Engineer: The target is an intracellular sulfur oxidation DsrE/DsrF family protein from Gammaproteobacteria.

Target sequence: MAITQLLIHAPTVDALKRAQNNARNLLKLEPDAQIEIVINGPATALAVTLSDEDILSRLVICRNSLQAQTLSAQDQVKQVDAAVQYLAHQQAKGWSYIRA

Starting minibinder: SLEEFLEELEEEFEGFSEEEREELLRFIREFYERNRERIREAREEVEEVFRAQLRLAKGRSVEEVQASMENSAEVIIEEAEAQQ

Computed backbone of the complex, before any changes:
């Protein structure tokens, strides 16, 4: 019984909107799924405005993107040095990947 | 249109003084004018980001909000240009 481990990559504003819905829809079907929404690029500017705690708990934001856009993330939101590195590391651990 | 977008932003200026509001509106107008040709393919994303950044006003100066809007919009515009 393998639990789904999914990376939803959201590099654009529209991708982040879809990623939130993708996560919600998967959780309805698989309540135990482990989902991370990995944010870089233009999506970062939307991500820092989100307030839904279930979504916030799943966000992983690229620190390079925050710096480039002069943004600060919410305190509880996970940050990584670079989204590309994080995505590669998580896939090496067996996480599945989609681009939203 | 730009005018329609600016009208939609009225709710997002709660928490700003009248001077701050005028300064931010002036920035948005000037940014659109400087980037008229460049922004066309990315307009909806830029507008959504501007709306989101104005909504996120907690403890941020007008200068910080302007920097965030400008830097985020430039990233969006550059991404759209790279797909040309």
């Amino acid at each position: 019984m393998a639990i789904t481990q999914l990376l939803i990559h959201a590099p654009t504003v529209d991708a982040l909107k879809r990623a939130q819905n993708n996560a919600r829809n998967l959780l309805k079907l698989e309540p135990d799924a482990q989902i991370e929404i990995v944010i870089n690029g233009p999506a970062t500017a939307l991500a820092v405005t989100l307030s839904d705690e279930d979504i916030l708990s799943r966000l992983v934001i690229c620190r390079n993107s925050l710096q480039a856009q002069t943004l600060s993330a919410q305190d509880q939101v996970k940050q990584v040095d670079a989204a590309v590195q994080y995505l590669a590391h998580q896939q090496a651990k067996g996480w599945s990947y989609i681009r939203a | 249109s730009l005018e329609e977008f600016l009208e939609e932003l009225e709710e997002e200026f709660e928490g700003f003084s009248e001077e701050e509001r005028e300064e931010l509106l002036r920035f948005i107008r000037e940014f659109y004018e400087r980037n008229r040709e460049r922004i066309r393919e990315a307009r909806e994303e830029v507008e959504e980001v501007f709306r989101a950044q104005l909504r996120l006003a907690k403890g941020r100066s007008v200068e910080e909000v302007q920097a965030s809007m400008e830097n985020s919009a430039e990233v969006i515009i550059e991404e759209a240009e790279a797909q040309q």

Analyst: All structures and outcomes here are computed predictions, with no measurements behind them.

Engineer: The first step is S68N/S72E. Binder S68 hydrogen-bonds to the backbone of target T70, and binder S72 to target Q69. Is the variant predicted to bind worse?

Analyst: Yes, worse, so the starting design remains the baseline. It has no reliable pose. Larger side chains may crowd this face of binder helix 4, though either edit could be responsible.

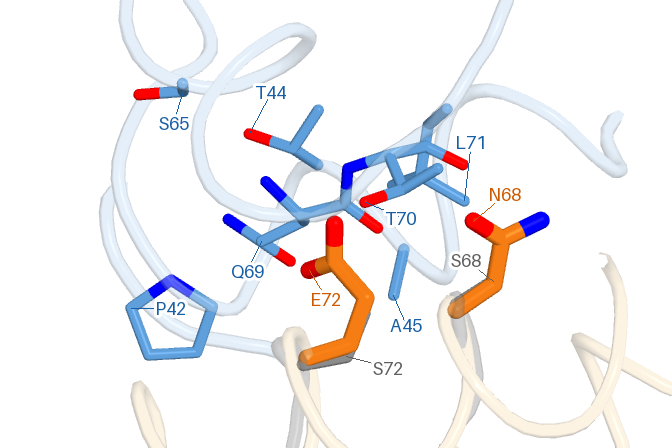
S68N/S72E laid onto the earlier pose near target Q69 and T70, with old side chains gray, new ones orange and target residues blue. Throughout, dashed lines are the polar contacts of just the one model drawn; the description keeps to bonds found in a majority of the models.

Engineer: Binder V49 rests against target A45, and S68 bonds to target T70. Does V49L/S68G hold the target more firmly?

Analyst: Yes, more firmly in the prediction, and both edits carry forward. The pose shifts: L49 meets target T49, while G68 skims target Q69, T70 and L71. Binder E45 leaves target V13 and takes over binder E48's salt bridge to target K17. Binder Q53 moves its hydrogen bond from the backbone of target A45 to that of target S72, and lies against target L71. The edits' contributions can't be separated.

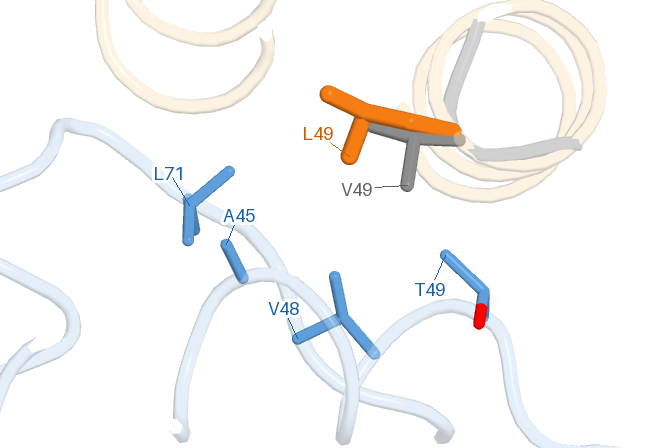
V49L near target A45 and T49, with the old binder laid onto the new pose.

Engineer: Binder K58, in a loop, has no lasting target contact, and G68 only skims the surface. Any binding benefit from K58R/G68T?

Analyst: None. It's a large predicted liability, with no dependable pose. Branched threonine may not fit where glycine does, but the loop edit could also matter.

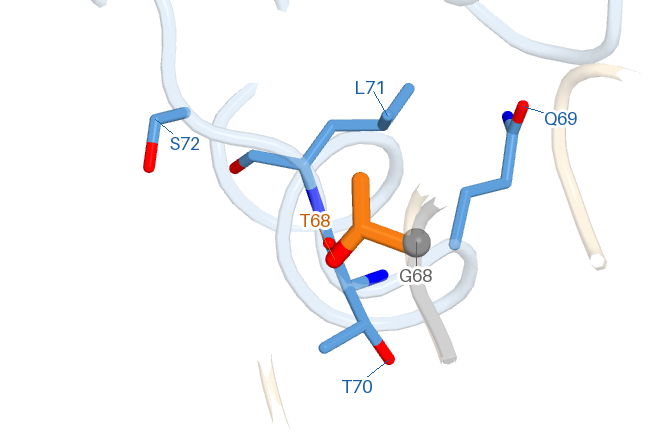
G68T laid onto the earlier pose beside target Q69, T70 and L71.

Engineer: K58Y changes only that loop lysine. Is it worse at binding than the baseline?

Analyst: Yes, it is predicted to be far worse, and no convincing complex forms. Since the lysine has no steady partner on the target, the contacts don't explain this.

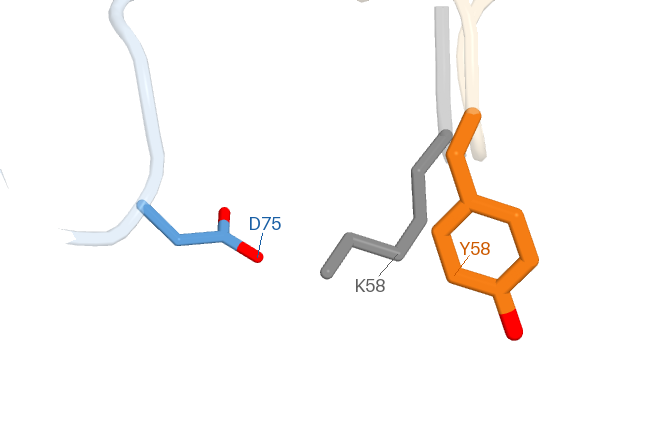
K58Y with target D75.

Engineer: K58D/E64K also changes E64 on helix 4, which grazes target T70. Is the target bound more firmly?

Analyst: No, far less firmly by prediction, and the placement is uncertain. Both edits reverse a charge, and either might be the cause.

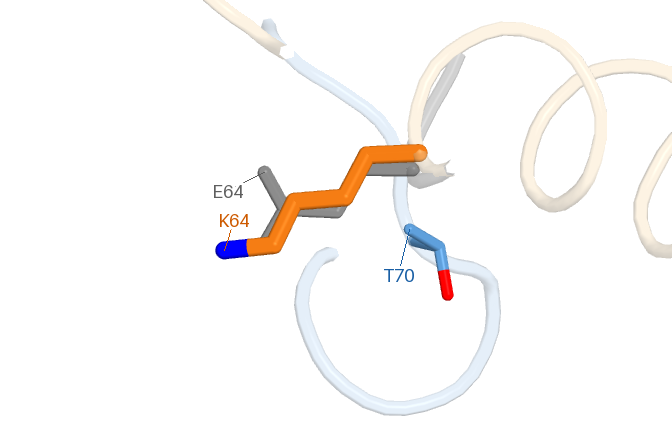
E64K beside target T70.

Engineer: Binder E79 lies against target V13, near target D14. Binder Q83 touches D14 and hydrogen-bonds to it. Any benefit from E79A/Q83N?

Analyst: Yes, a large predicted benefit, making this the baseline. A79 keeps the V13 contact, and the shorter N83 keeps the bond to D14. Removing a negative charge beside that aspartate probably relieves repulsion, although E79A isn't tested alone.

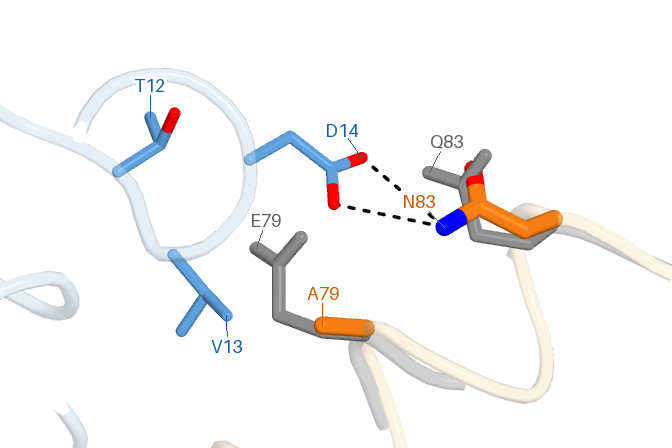
E79A/Q83N beside target V13 and D14.

Engineer: Binder L56, on helix 3, lies along target S72, A73 and Q74, its backbone bonding to that serine. Is L56N a worse binder?

Analyst: Yes, it is computed to be worse, so the baseline stands. N56 adds a hydrogen bond to the backbone of target S72 but loses target A73 and Q74. The extra bond may not repay the lost packing and the cost of taking an amide out of water.

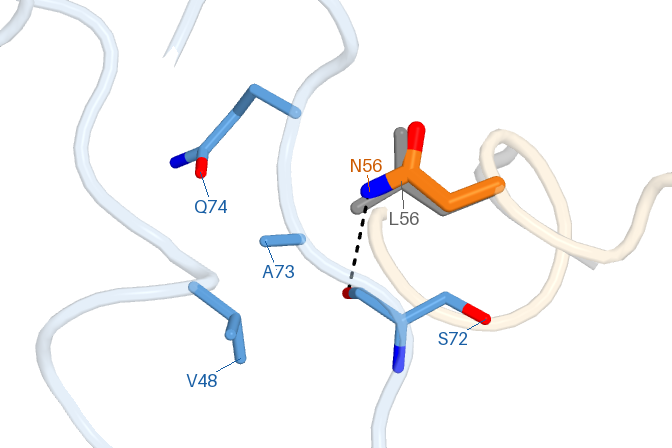
L56N beside target S72, A73 and Q74.

Engineer: Binder E64 and G68 both brush the target around T70. Does E64T/G68S give a firmer hold?

Analyst: No, the predicted hold is much weaker, with no settled pose. Serine at 68 is accommodated in the starting design, so perhaps the shifted pose leaves it less room. E64T may contribute too.

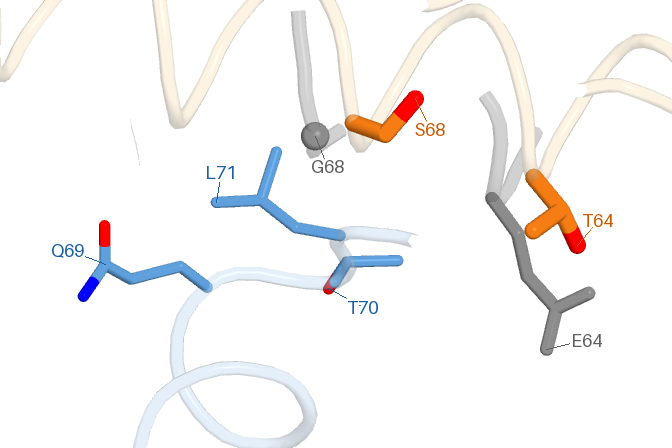
E64T/G68S near target Q69, T70 and L71.

Engineer: Binder A52 sits against target T49, while Q53 contacts target L71 and the backbone of target S72. Any benefit from A52I/Q53F?

Analyst: None. It's a major liability in the prediction, and the binder finds no reliable placement. Phenylalanine cannot make glutamine's side-chain hydrogen bond, and both edits add bulk, so lost bonding or crowding is plausible.

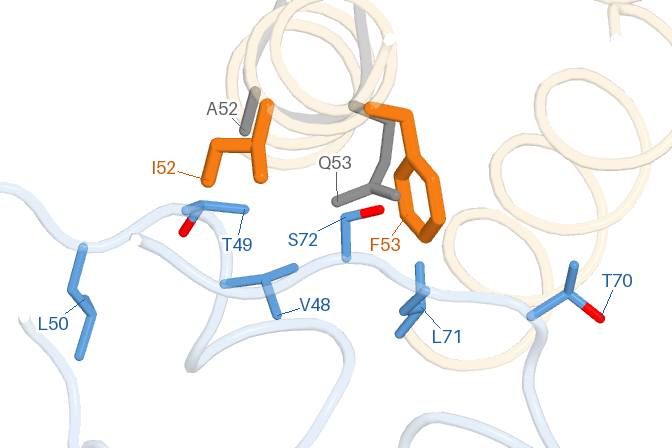
A52I/Q53F laid onto the earlier pose near target T49, L71 and S72.

Engineer: Binder S72 touches target A45 and L71 and bonds to target Q69, while N83 bonds to target D14. Is S72T/N83Q worse at binding?

Analyst: Yes, far worse as modelled, without a trustworthy pose. Glutamine at 83 bonds to D14 in an earlier baseline, so suspicion falls on threonine's extra methyl group, without proof.

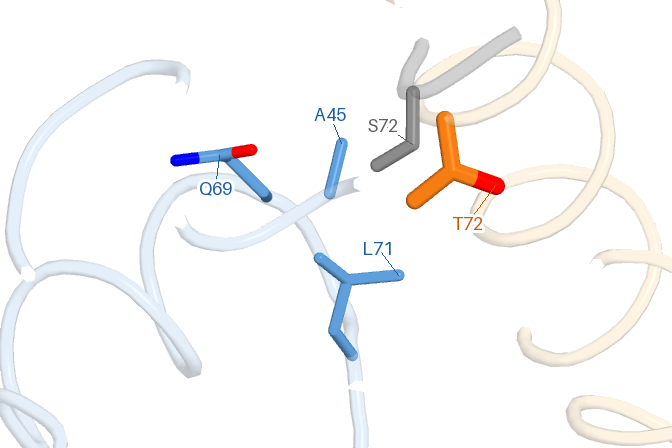
S72T among target A45, Q69 and L71.

Engineer: G68A/S72T changes that same serine and the glycine skimming target Q69 through L71. Is the target held more firmly?

Analyst: No, it is expected to be held far less firmly, and no clear pose emerges. Each edit adds just a methyl group, which suggests that helix 4 has little clearance here.

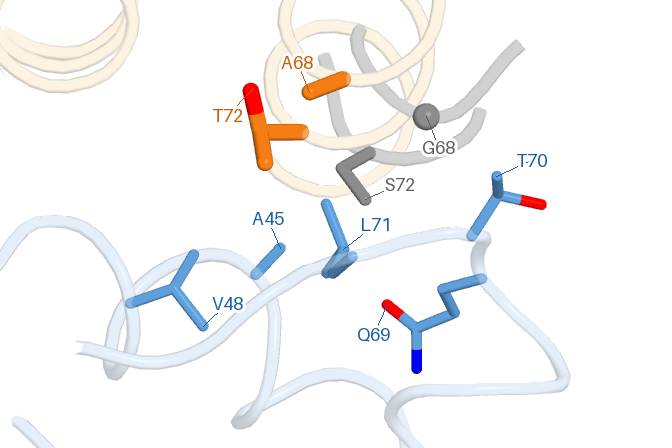
G68A/S72T near target A45, Q69, T70 and L71.

Engineer: A52G/S72T pairs that serine edit with trimming the alanine against target T49. Any binding benefit?

Analyst: None. It's a severe predicted liability, again with the placement unresolved. Glycine could cost packing and destabilize helix 3. Still, S72T is common to these three setbacks, which makes it suspect even though it never appears alone.

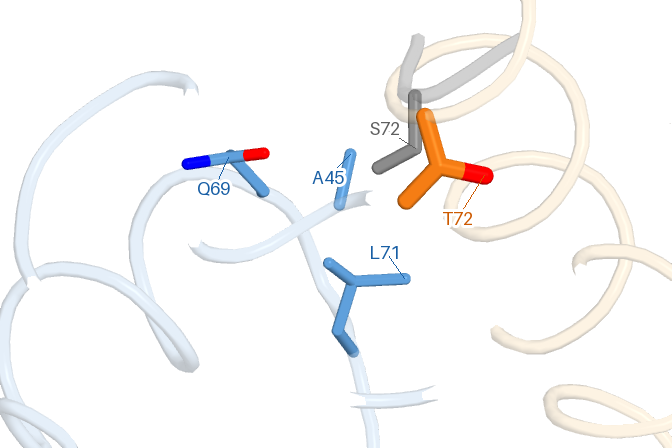
S72T laid onto the earlier pose beside target A45, Q69 and L71.

Engineer: S72G removes the binder side chain that touches target A45 and L71 and bonds to target Q69. Is this variant worse?

Analyst: No, it is predicted to be far better and becomes the baseline. G72 only brushes A45 and L71. Binder N71 gains a hydrogen bond to the backbone of target Q69, and binder Q53 now rests against target S72. Glycine usually costs helix stability, but here it may let neighboring residues seat better, outweighing the lost serine bond.

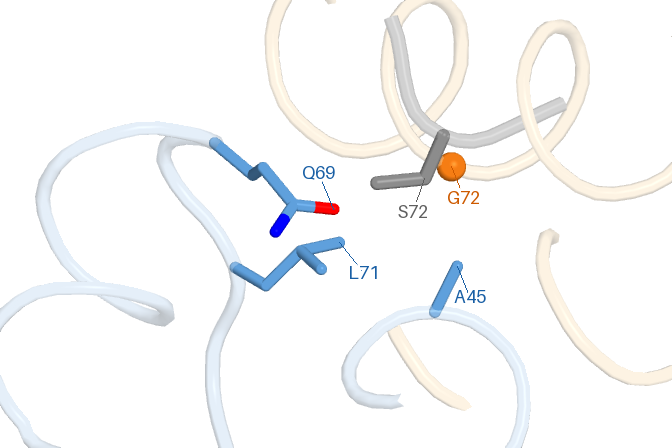
S72G beside target A45, Q69 and L71.

Engineer: Binder L49 contacts target T49, and N83 bonds to target D14. Does L49V/N83Q bind more firmly?

Analyst: No, about as firmly in the prediction, so the baseline stays. Both contacts persist, binder E48 and A52 pick up target T49, and binder I76 reaches target V13. These conservative swaps seem tolerated together, which adds to the case against the earlier S72T.

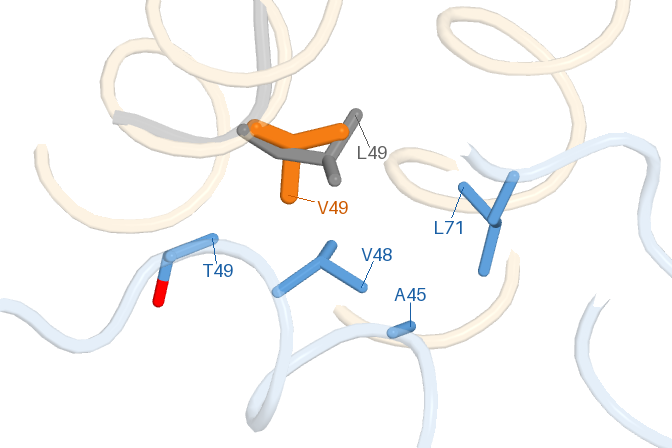
L49V near target V48 and T49.

Engineer: Binder L56 lies along target S72, A73 and Q74, while I76 hardly reaches target A45. Any benefit from L56N/I76L?

Analyst: Yes, a predicted benefit, and both edits join the baseline. L76 nestles against target V13, A45 and L46, and binder E48 gains target T49. N56 keeps its backbone bond and its contacts with target S72 and A73, but loses Q74. Leucine's shape probably suits that hydrophobic patch better. L56N alone is unfavorable on an earlier baseline, so I76L is the likelier source of the gain, though it isn't isolated.

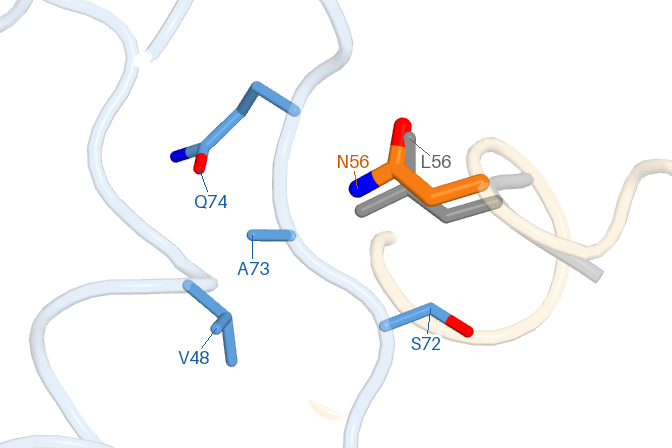
L56N with target V48, S72, A73 and Q74.

Engineer: Binder V75 rests on target P42 and A45. Is V75L worse at binding?

Analyst: No, it is predicted to be about equivalent, and valine stays. L75 keeps both contacts and also reaches target Q69. There seems to be room for the larger side chain, but little reward.

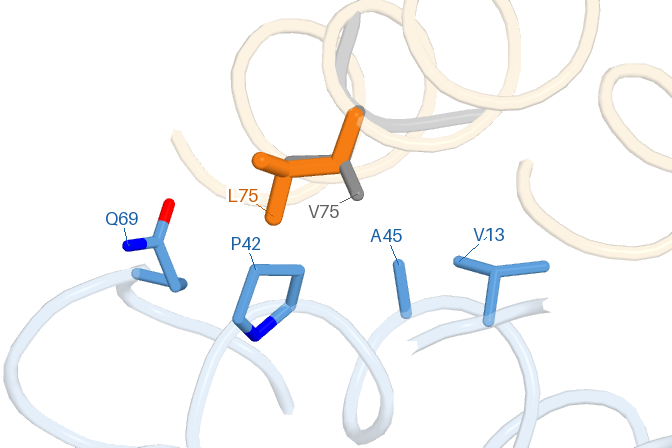
V75L near target P42, A45 and Q69.

Engineer: Which design comes out best overall?

Analyst: The one carrying V49L/L56N/S68G/S72G/I76L/E79A/Q83N. It is predicted to bind far better than the start, with a confidently modelled interface.

Final sequence: SLEEFLEELEEEFEGFSEEEREELLRFIREFYERNRERIREAREEVEELFRAQLRNAKGRSVEEVQAGMENGAEVLIEAAEANQ

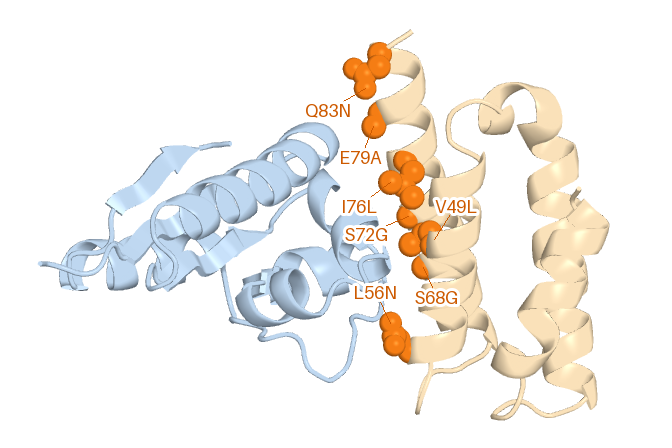
The final complex, with the target pale blue, the binder pale orange and side chains that differ from the start as orange spheres.

Engineer: What does this target want from a binder?

Analyst: The predictions favor a close fit along binder helices 3 and 4. On helix 4, that means glycine at 72 and probably 68, facing the target around Q69 to L71. Nonpolar side chains cover target V13, P42, A45 and L46: valine or leucine at binder 75, leucine at 76 and alanine at 79. On helix 3, leucine or valine at 49 meets target T49.

Polar contacts surround this packing. Binder E45 pairs with target K17, and an amide at 83 bonds to target D14. Binder Q53, R60 and N71 bond to the target backbone at S72, T70 and Q69, respectively. Binder 56 bonds to target S72 through its own backbone, with no evidence that asparagine itself helps.

The predictions disfavor added bulk at binder 68 and 72, the bulky pair at 52 and 53, and probably a negative charge near target D14. They also favor keeping binder K58, for reasons the contacts don't reveal.